Scientist: What is the target?

Colleague: It is Hsp15 (HslR), a ribosome-associated heat shock protein from Maricaulaceae. The site combines loops rich in arginine and lysine with largely hydrophobic strands and parts of helices.

Scientist: The target sequence is: MSDDAKDNAGVRIDIWLFRARFAKSRAVAAERIASGRIRLERQGQINPVRKPAQTVQPGDFLTLPLKSGPLRIEICALGTRRGPAAEAMALYRVVDIAGP

The starting binder, a nanobody, is: QVQLQESGGGLVMTGGSLRLSCAVSGRTFDIITVAWFRQAPGKEREFVSGMNLFLGITYSADSVKDRFTISRDKTKNTVYLQMNSLKPEDTAVYYCAASEEHTMFYIDKESEYDYWGQGTQVTVSS

Folding the sequences together gives this model.
């Protein structure tokens, strides 16, 4: 039995945003998801995300609606908890930063 | 467990410049976003400028974006607000605020910030 059977299970996007410190609680994350301004890119398809239960997995891209403009990130890991800032930053990598 | 201390305020003539400093101490490794807010007498506190310390992304209110610049010194755990071309309407108490979150489209909302400094007075005279 290999670790592959437990890999890539995905995690709810509301939990992931909380772990990555894009929201201070799952409730706040759910509110931000419901606005419909977050995009999920998977296998070349880009769609809005409105449901907090939508799962994300490593290799997905998210486009996040910063005041300064859209921020595109790649999910690198799902995490196990909301850890310190450095642990949160390790869950993704920045792909594009939109400026004003 | 996170403390913010503003400095650099004072009296300045219209058209002048000041640089405010916000020293961040205590458990600083969890701070992701720092912002400046200000409150003029009799008015609501308003957002001035904010910075994501890890991504380097900044955002400033339209009323100041051409005159104020936020920056940081990583070695000193200090965030600065450079204020140029000051006007009497910039007179206010300026507050530094910090958050443990990347703010999304809410960097300008007070509710995103858990830690606040005591404020420093800036007075711009004609």
């Amino acid at each position: 039995m290999s670790d592959d059977a437990k890999d890539n299970a995905g995690v709810r996007i509301d939990i992931w945003l909380f772990r990555a410190r894009f929201a201070k609680s799952r409730a706040v994350a759910a509110e931000r998801i419901a606005s419909g301004r977050i995009r999920l890119e998977r296998q070349g398809q880009i769609n809005p995300v409105r449901k907090p239960a939508q799962t994300v997995q490593p290799g997905d891209f998210l486009t996040l609606p910063l005041k300064s403009g859209p921020l595109r990130i790649e999910i690198c890991a799902l995490g196990t908890r909301r850890g310190p800032a450095a642990e949160a930053m390790a869950l993704y990598r920045v792909v594009d930063i939109a400026g004003p | 467990q996170v403390q913010l201390q503003e400095s650099g305020g004072g009296l300045v003539m219209t058209g002048g410049s000041l640089r405010l400093s916000c020293a961040v101490s205590g458990r600083t490794f969890d701070i992701i976003t720092v912002a400046w807010f200000r409150q003029a007498p009799g008015k609501e506190r308003e957002f001035v400028s904010g910075m994501n310390l890890f991504l380097g992304i900044t955002y400033s209110a339209d009323s100041v974006k051409d005159r104020f610049t936020i920056s940081r010194d990583k070695t000193k755990n200090t965030v600065y607000l450079q204020m140029n071309s000051l006007k009497p309407e910039d007179t206010a108490v300026y507050y530094c605020a910090a958050s443990e979150e990347h703010t999304m489209f809410y960097i300008d909302k007070e509710s995103e910030y858990d830690y606040w400094g005591q404020g420093t007075q800036v007075t711009v005279s004609s």

Colleague: Numbering runs sequentially along each chain, without an antibody scheme. All structures and outcomes here are computed predictions of the interface, not laboratory measurements.

Scientist: Take Y106L, in the binder's CDR3. Tyr106 rests against the target's Arg32. What happens?

Colleague: The edit is predicted to be harmless, with no gain, so the parent stays. Leucine only grazes Arg32, which suggests that this contact contributes little.

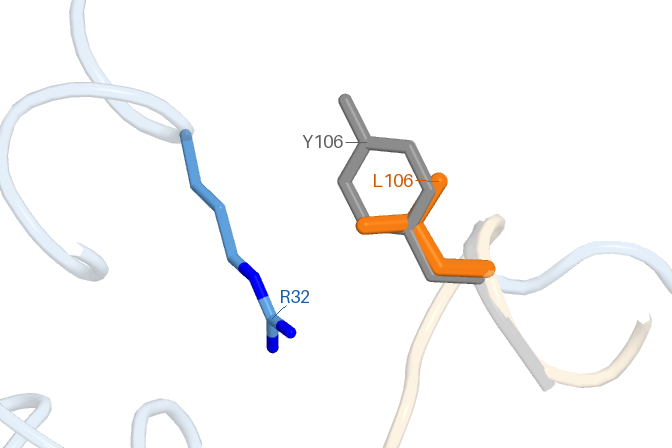
Y106L near the target's Arg32, with the old side chain gray, the new one orange and target residues blue. The close-ups each come from a single predicted structure, whose polar contacts are dashed; a bond that most other predictions lack is treated as absent in the text.

Scientist: What about D30N, in CDR1? Asp30 forms a salt bridge with the target's Arg21 and a hydrogen bond to its Ala85 backbone.

Colleague: It is predicted to improve binding, and becomes the parent. Asn30 keeps the Ala85 bond and lies against Arg21, hydrogen bonding to it. A close neutral partner may suit this spot better than a charged one.

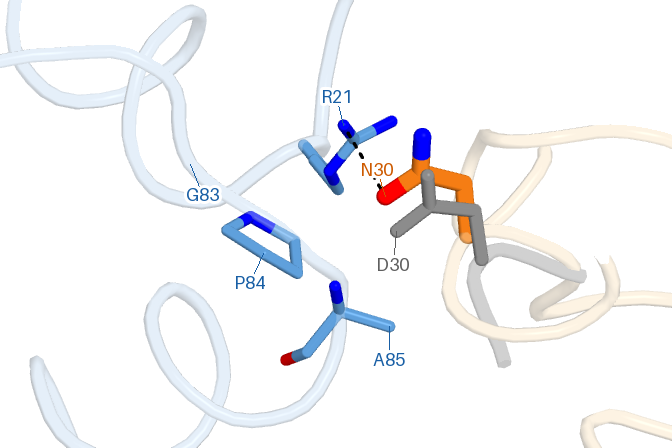
D30N with the target's Arg21, Gly83, Pro84 and Ala85.

Scientist: And Y106H, again replacing the tyrosine beside the target's Arg32?

Colleague: Predicted binding is essentially unchanged, and tyrosine stays. Histidine hardly reaches Arg32, while the binder's Phe105 picks up the target's Ile38. Position 106 appears tolerant.

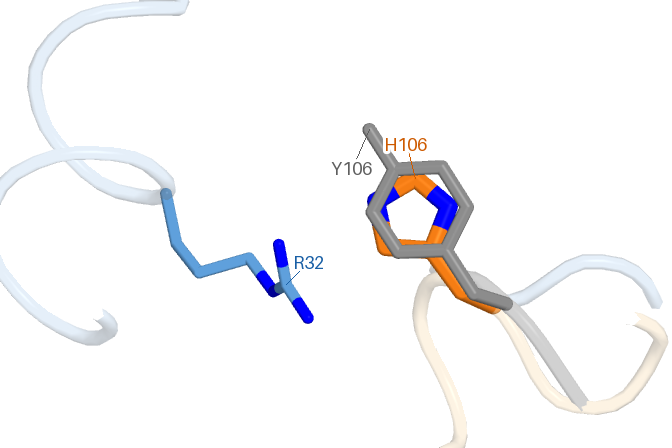
Y106H beside the target's Arg32.

Scientist: How does E101Y fare? Glu101, in CDR3, forms a salt bridge with the target's Arg82, touches its Lys24 and hydrogen bonds to that lysine's backbone.

Colleague: This design is expected to be a stronger binder, and is the new parent. Tyr101 lies across the target's Arg21, Ala23 and Lys24 and hydrogen bonds to Arg82. The broad ring probably gains more against those long side chains than the salt bridge offered.

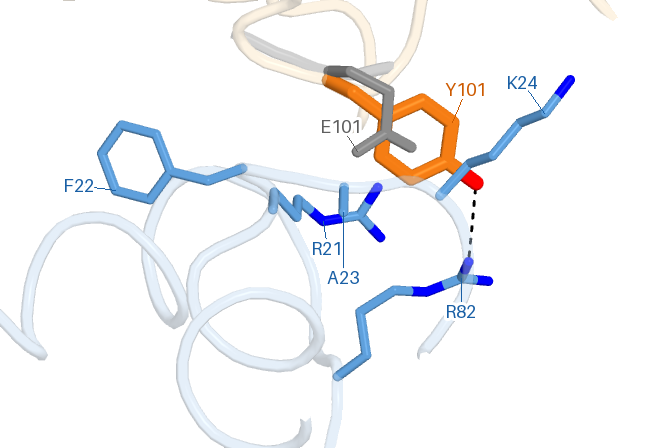
E101Y among the target's Arg21, Phe22, Ala23, Lys24 and Arg82.

Scientist: Then Y101L, replacing the ring that covers the target's Arg21, Ala23 and Lys24 and bonds to Arg82?

Colleague: That is predicted to destabilize the complex greatly, so it is dropped. Leucine touches Arg21, Ala23 and Lys24 but cannot bond to Arg82, and the binder's Met104 and Phe105 lose contacts with the target's Pro65. Hydrophobicity alone seems a poor substitute for a flat aromatic face.

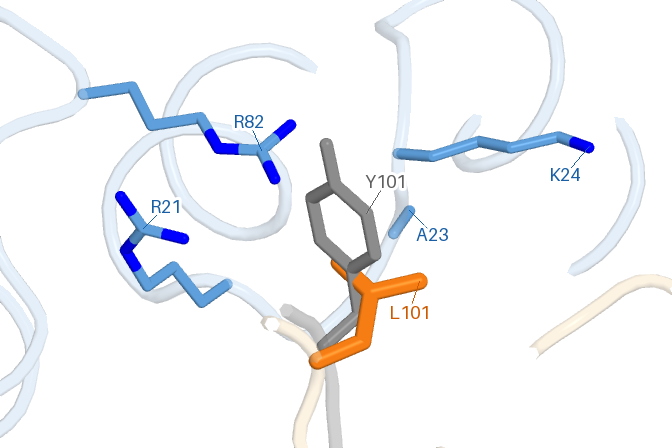
Y101L with the target's Arg21, Ala23, Lys24 and Arg82.

Scientist: In CDR2, Tyr59 leans on the target's Lys67 and Ser68. What does Y59V do?

Colleague: It is predicted to diminish binding, and the parent stands. Valine reaches only Lys67, and the binder's Ile57 loses the target's Leu66. A short side chain probably covers this loop less well.

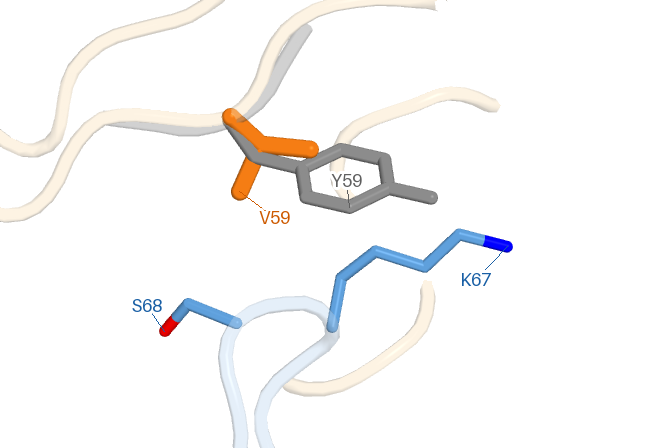
Y59V beside the target's Lys67 and Ser68.

Scientist: Consider H102D, in CDR3. His102 touches the target's Arg21 and Phe22, hydrogen bonds to Tyr92, and pairs backbone to backbone with Arg21.

Colleague: The edit is predicted to boost binding, and is carried forward. Asp102 keeps only the backbone pairing and the Phe22 contact. Elsewhere, the binder's Phe29 takes over from Asn30 in bonding to the target's Ala85 backbone, while Leu55 meets the target's Val94 and Ile57 its Leu71. The smaller residue may let the loops settle better, though its own contacts do not explain the gain.

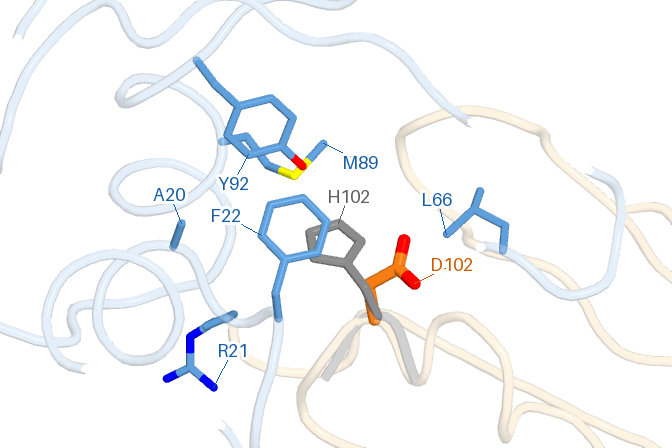
H102D with target residues including Arg21, Phe22 and Tyr92.

Scientist: What of Y59D, at the tyrosine against the target's Lys67 and Ser68?

Colleague: It is predicted to be very harmful, and is discarded. Aspartate touches both residues and hydrogen bonds to their backbones, but the binder loses its backbone bonds from Met104 to the target's Lys67 and from Phe29 to Ala85. New polar contacts apparently cannot replace the ring.

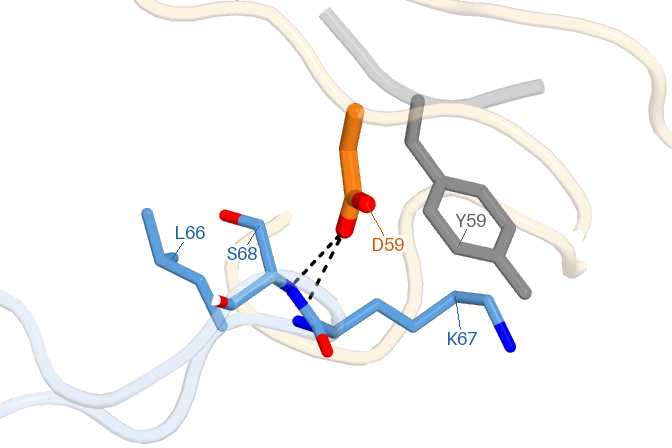
Y59D with the target's Leu66, Lys67 and Ser68.

Scientist: Phe54, in CDR2, sits on the target's Ala85 and Met89. How about F54L?

Colleague: It is predicted to be neutral, so phenylalanine remains. Leucine touches the same residues, suggesting that this nonpolar patch does not need an aromatic partner.

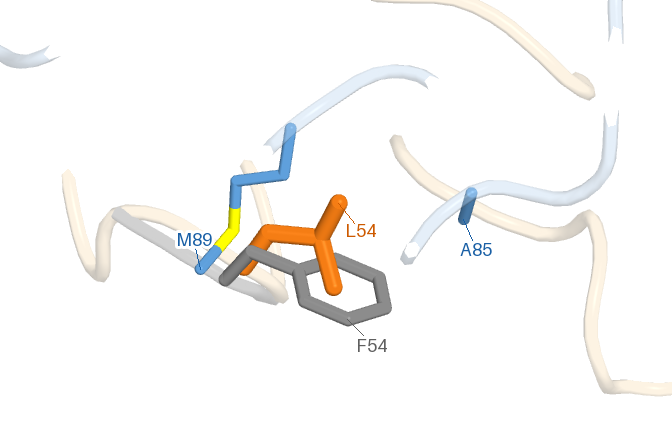
F54L against the target's Ala85 and Met89.

Scientist: And Y59V on the present parent, where Tyr59 still contacts the target's Lys67 and Ser68?

Colleague: This design is expected to be a much weaker binder, and is not kept. Valine now touches both residues, but the binder's Asp114 loses a salt bridge to the target's Lys24. The local contacts do not explain the size of the drop, though every replacement tried points to a preference for tyrosine.

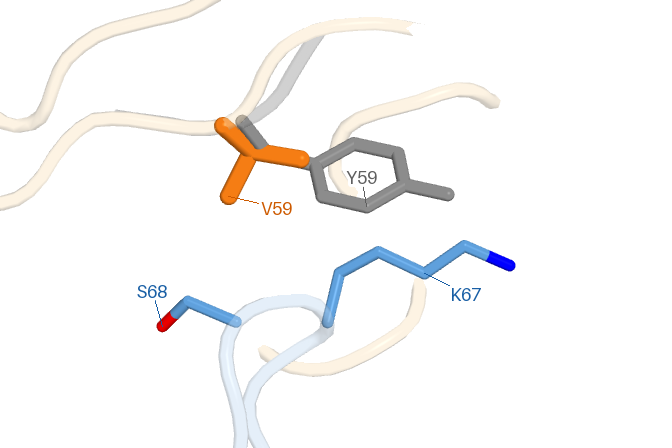
Y59V with the target's Lys67 and Ser68.

Scientist: What does Y101D do? In this parent, Tyr101 lies on the target's Arg21, Ala23 and Lys24, without the bond to Arg82.

Colleague: It is predicted to impair binding, so tyrosine stays. Aspartate forms a salt bridge with Arg82 but loses Ala23. Since tyrosine outdoes glutamate, leucine and aspartate, its ring probably matters more than reaching Arg82.

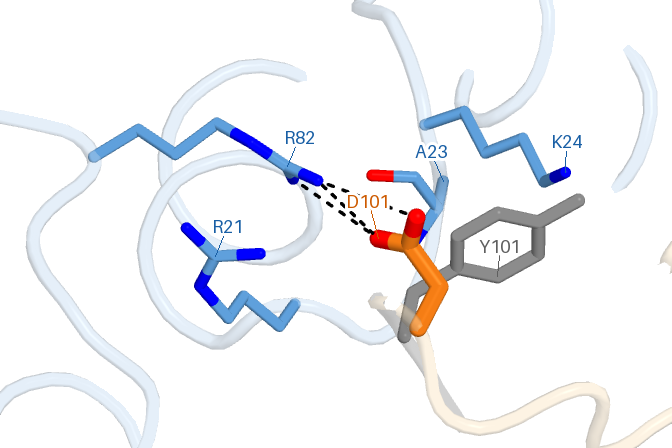
Y101D among the target's Arg21, Ala23, Lys24 and Arg82.

Scientist: In CDR1, Ile32 nestles against the target's Arg21 and Ala85. What comes of I32Y?

Colleague: The edit is predicted to destabilize the complex, and is set aside. Tyrosine keeps those contacts, adds the target's Met89 and hydrogen bonds to its Tyr92, but the binder's Phe29 loses the target's Pro84. The extra bulk may displace CDR1.

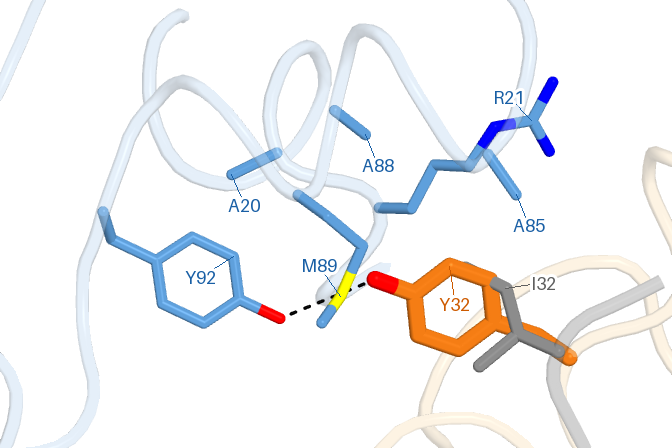
I32Y with target residues including Arg21, Ala85, Met89 and Tyr92.

Scientist: And L55G, in CDR2, where Leu55 touches the target's Met89 and Val94?

Colleague: That is predicted to be harmful, and leucine is retained. Glycine makes no lasting contact, and the binder's Met104 and Asp114 lose their bonds to the target's Lys67 and Lys24, respectively. Removing the side chain probably uncovers a hydrophobic patch and loosens the loop.

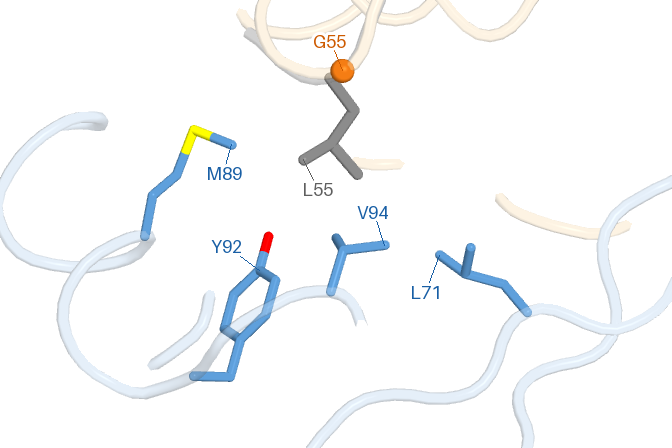
L55G near the target's Leu71, Met89, Tyr92 and Val94.

Scientist: How does F54W fare, replacing the phenylalanine on the target's Ala85 and Met89?

Colleague: Predicted binding stays about level, and the parent is unchanged. Tryptophan also reaches the target's Ala86, while the binder's Ile32 gains Met89 and Leu55 loses it. The position seems to accept hydrophobic residues of varied size.

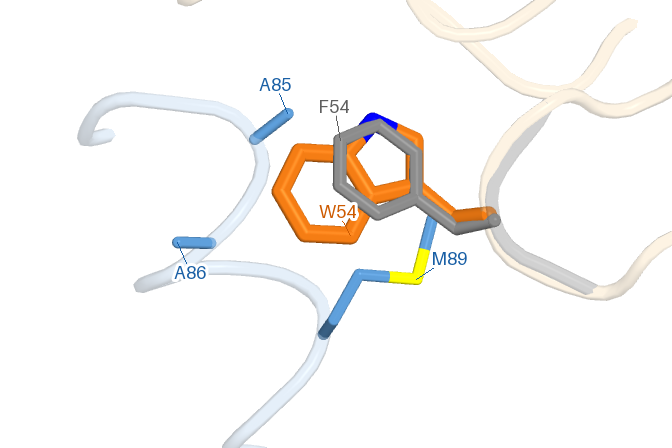
F54W against the target's Ala85, Ala86 and Met89.

Scientist: Glu100, in CDR3, holds the target's Arg21 through a salt bridge and a backbone hydrogen bond. What about E100W?

Colleague: It is predicted to impair binding severely, and is rejected. Only the backbone bond survives. The binder's Asn30 also loses its bond to Arg21, and Phe29 comes away from the target's Pro84 and Ala85. Glutamate may position Arg21 for its other partners, though tryptophan's bulk could also be responsible.

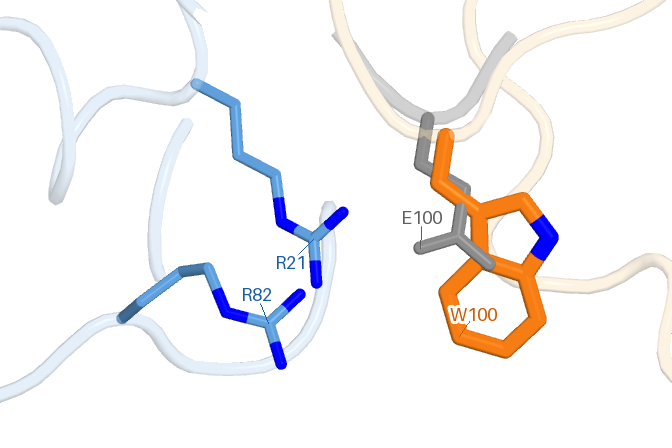
E100W with the target's Arg21 and Arg82.

Scientist: And F105W, also in CDR3? Phe105 contacts the target's Arg37 and Lys67 and pairs with its Pro65 backbone.

Colleague: It is predicted to diminish binding, so phenylalanine stays. Tryptophan shifts to the target's Arg32, Ile38, Leu64 and Pro65 and gives up the backbone pairing, while the binder's Met104 loses the target's Phe22 and Leu64. The larger ring probably crowds its neighbor.

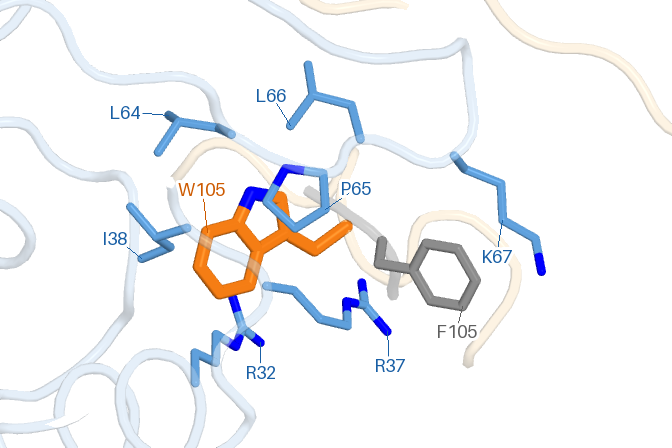
F105W with target residues including Arg32, Arg37, Ile38, Leu64, Pro65 and Lys67.

Scientist: Which design comes out best overall?

Colleague: D30N+E101Y+H102D is expected to be a much stronger binder than the starting design, and its interface is predicted with confidence. Its sequence is: QVQLQESGGGLVMTGGSLRLSCAVSGRTFNIITVAWFRQAPGKEREFVSGMNLFLGITYSADSVKDRFTISRDKTKNTVYLQMNSLKPEDTAVYYCAASEYDTMFYIDKESEYDYWGQGTQVTVSS

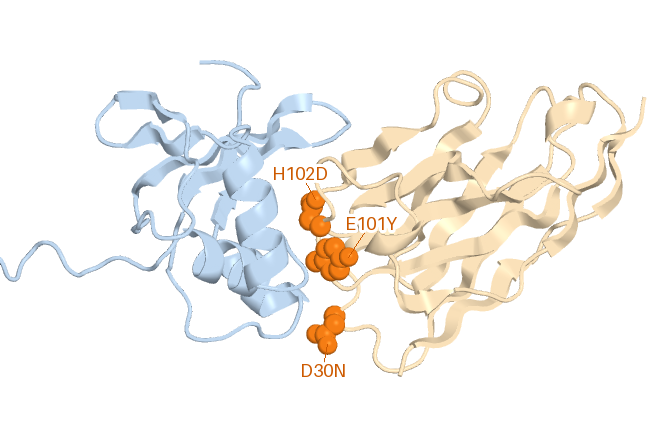
The whole final complex, with the target pale blue, the binder pale orange and side chains that differ from the start as orange spheres.

Scientist: So what does this target want from a binder?

Colleague: Around the target's Arg21, the predictions favor a neutral amide at binder position 30, compact isoleucine at 32, glutamate at 100, tyrosine at 101 and aspartate at 102. They also favor leucine at 55 against the target's Met89 and Val94, tyrosine at 59 along its Lys67 and Ser68, and phenylalanine at 105, pairing with its Pro65 backbone.

The binder's Met104 fills a largely hydrophobic patch, and its Asp108, Glu112 and Asp114 form salt bridges, but no trial edits them. Positions 54 and 106 tolerate the substitutions tried.

The predictions argue against bulkier rings at 32, 100 and 105, and against shrinking 55, 59 or 101. Although the site is basic, they favor acidic residues only in particular places, and extra contacts seem to bring little when they disturb neighboring ones.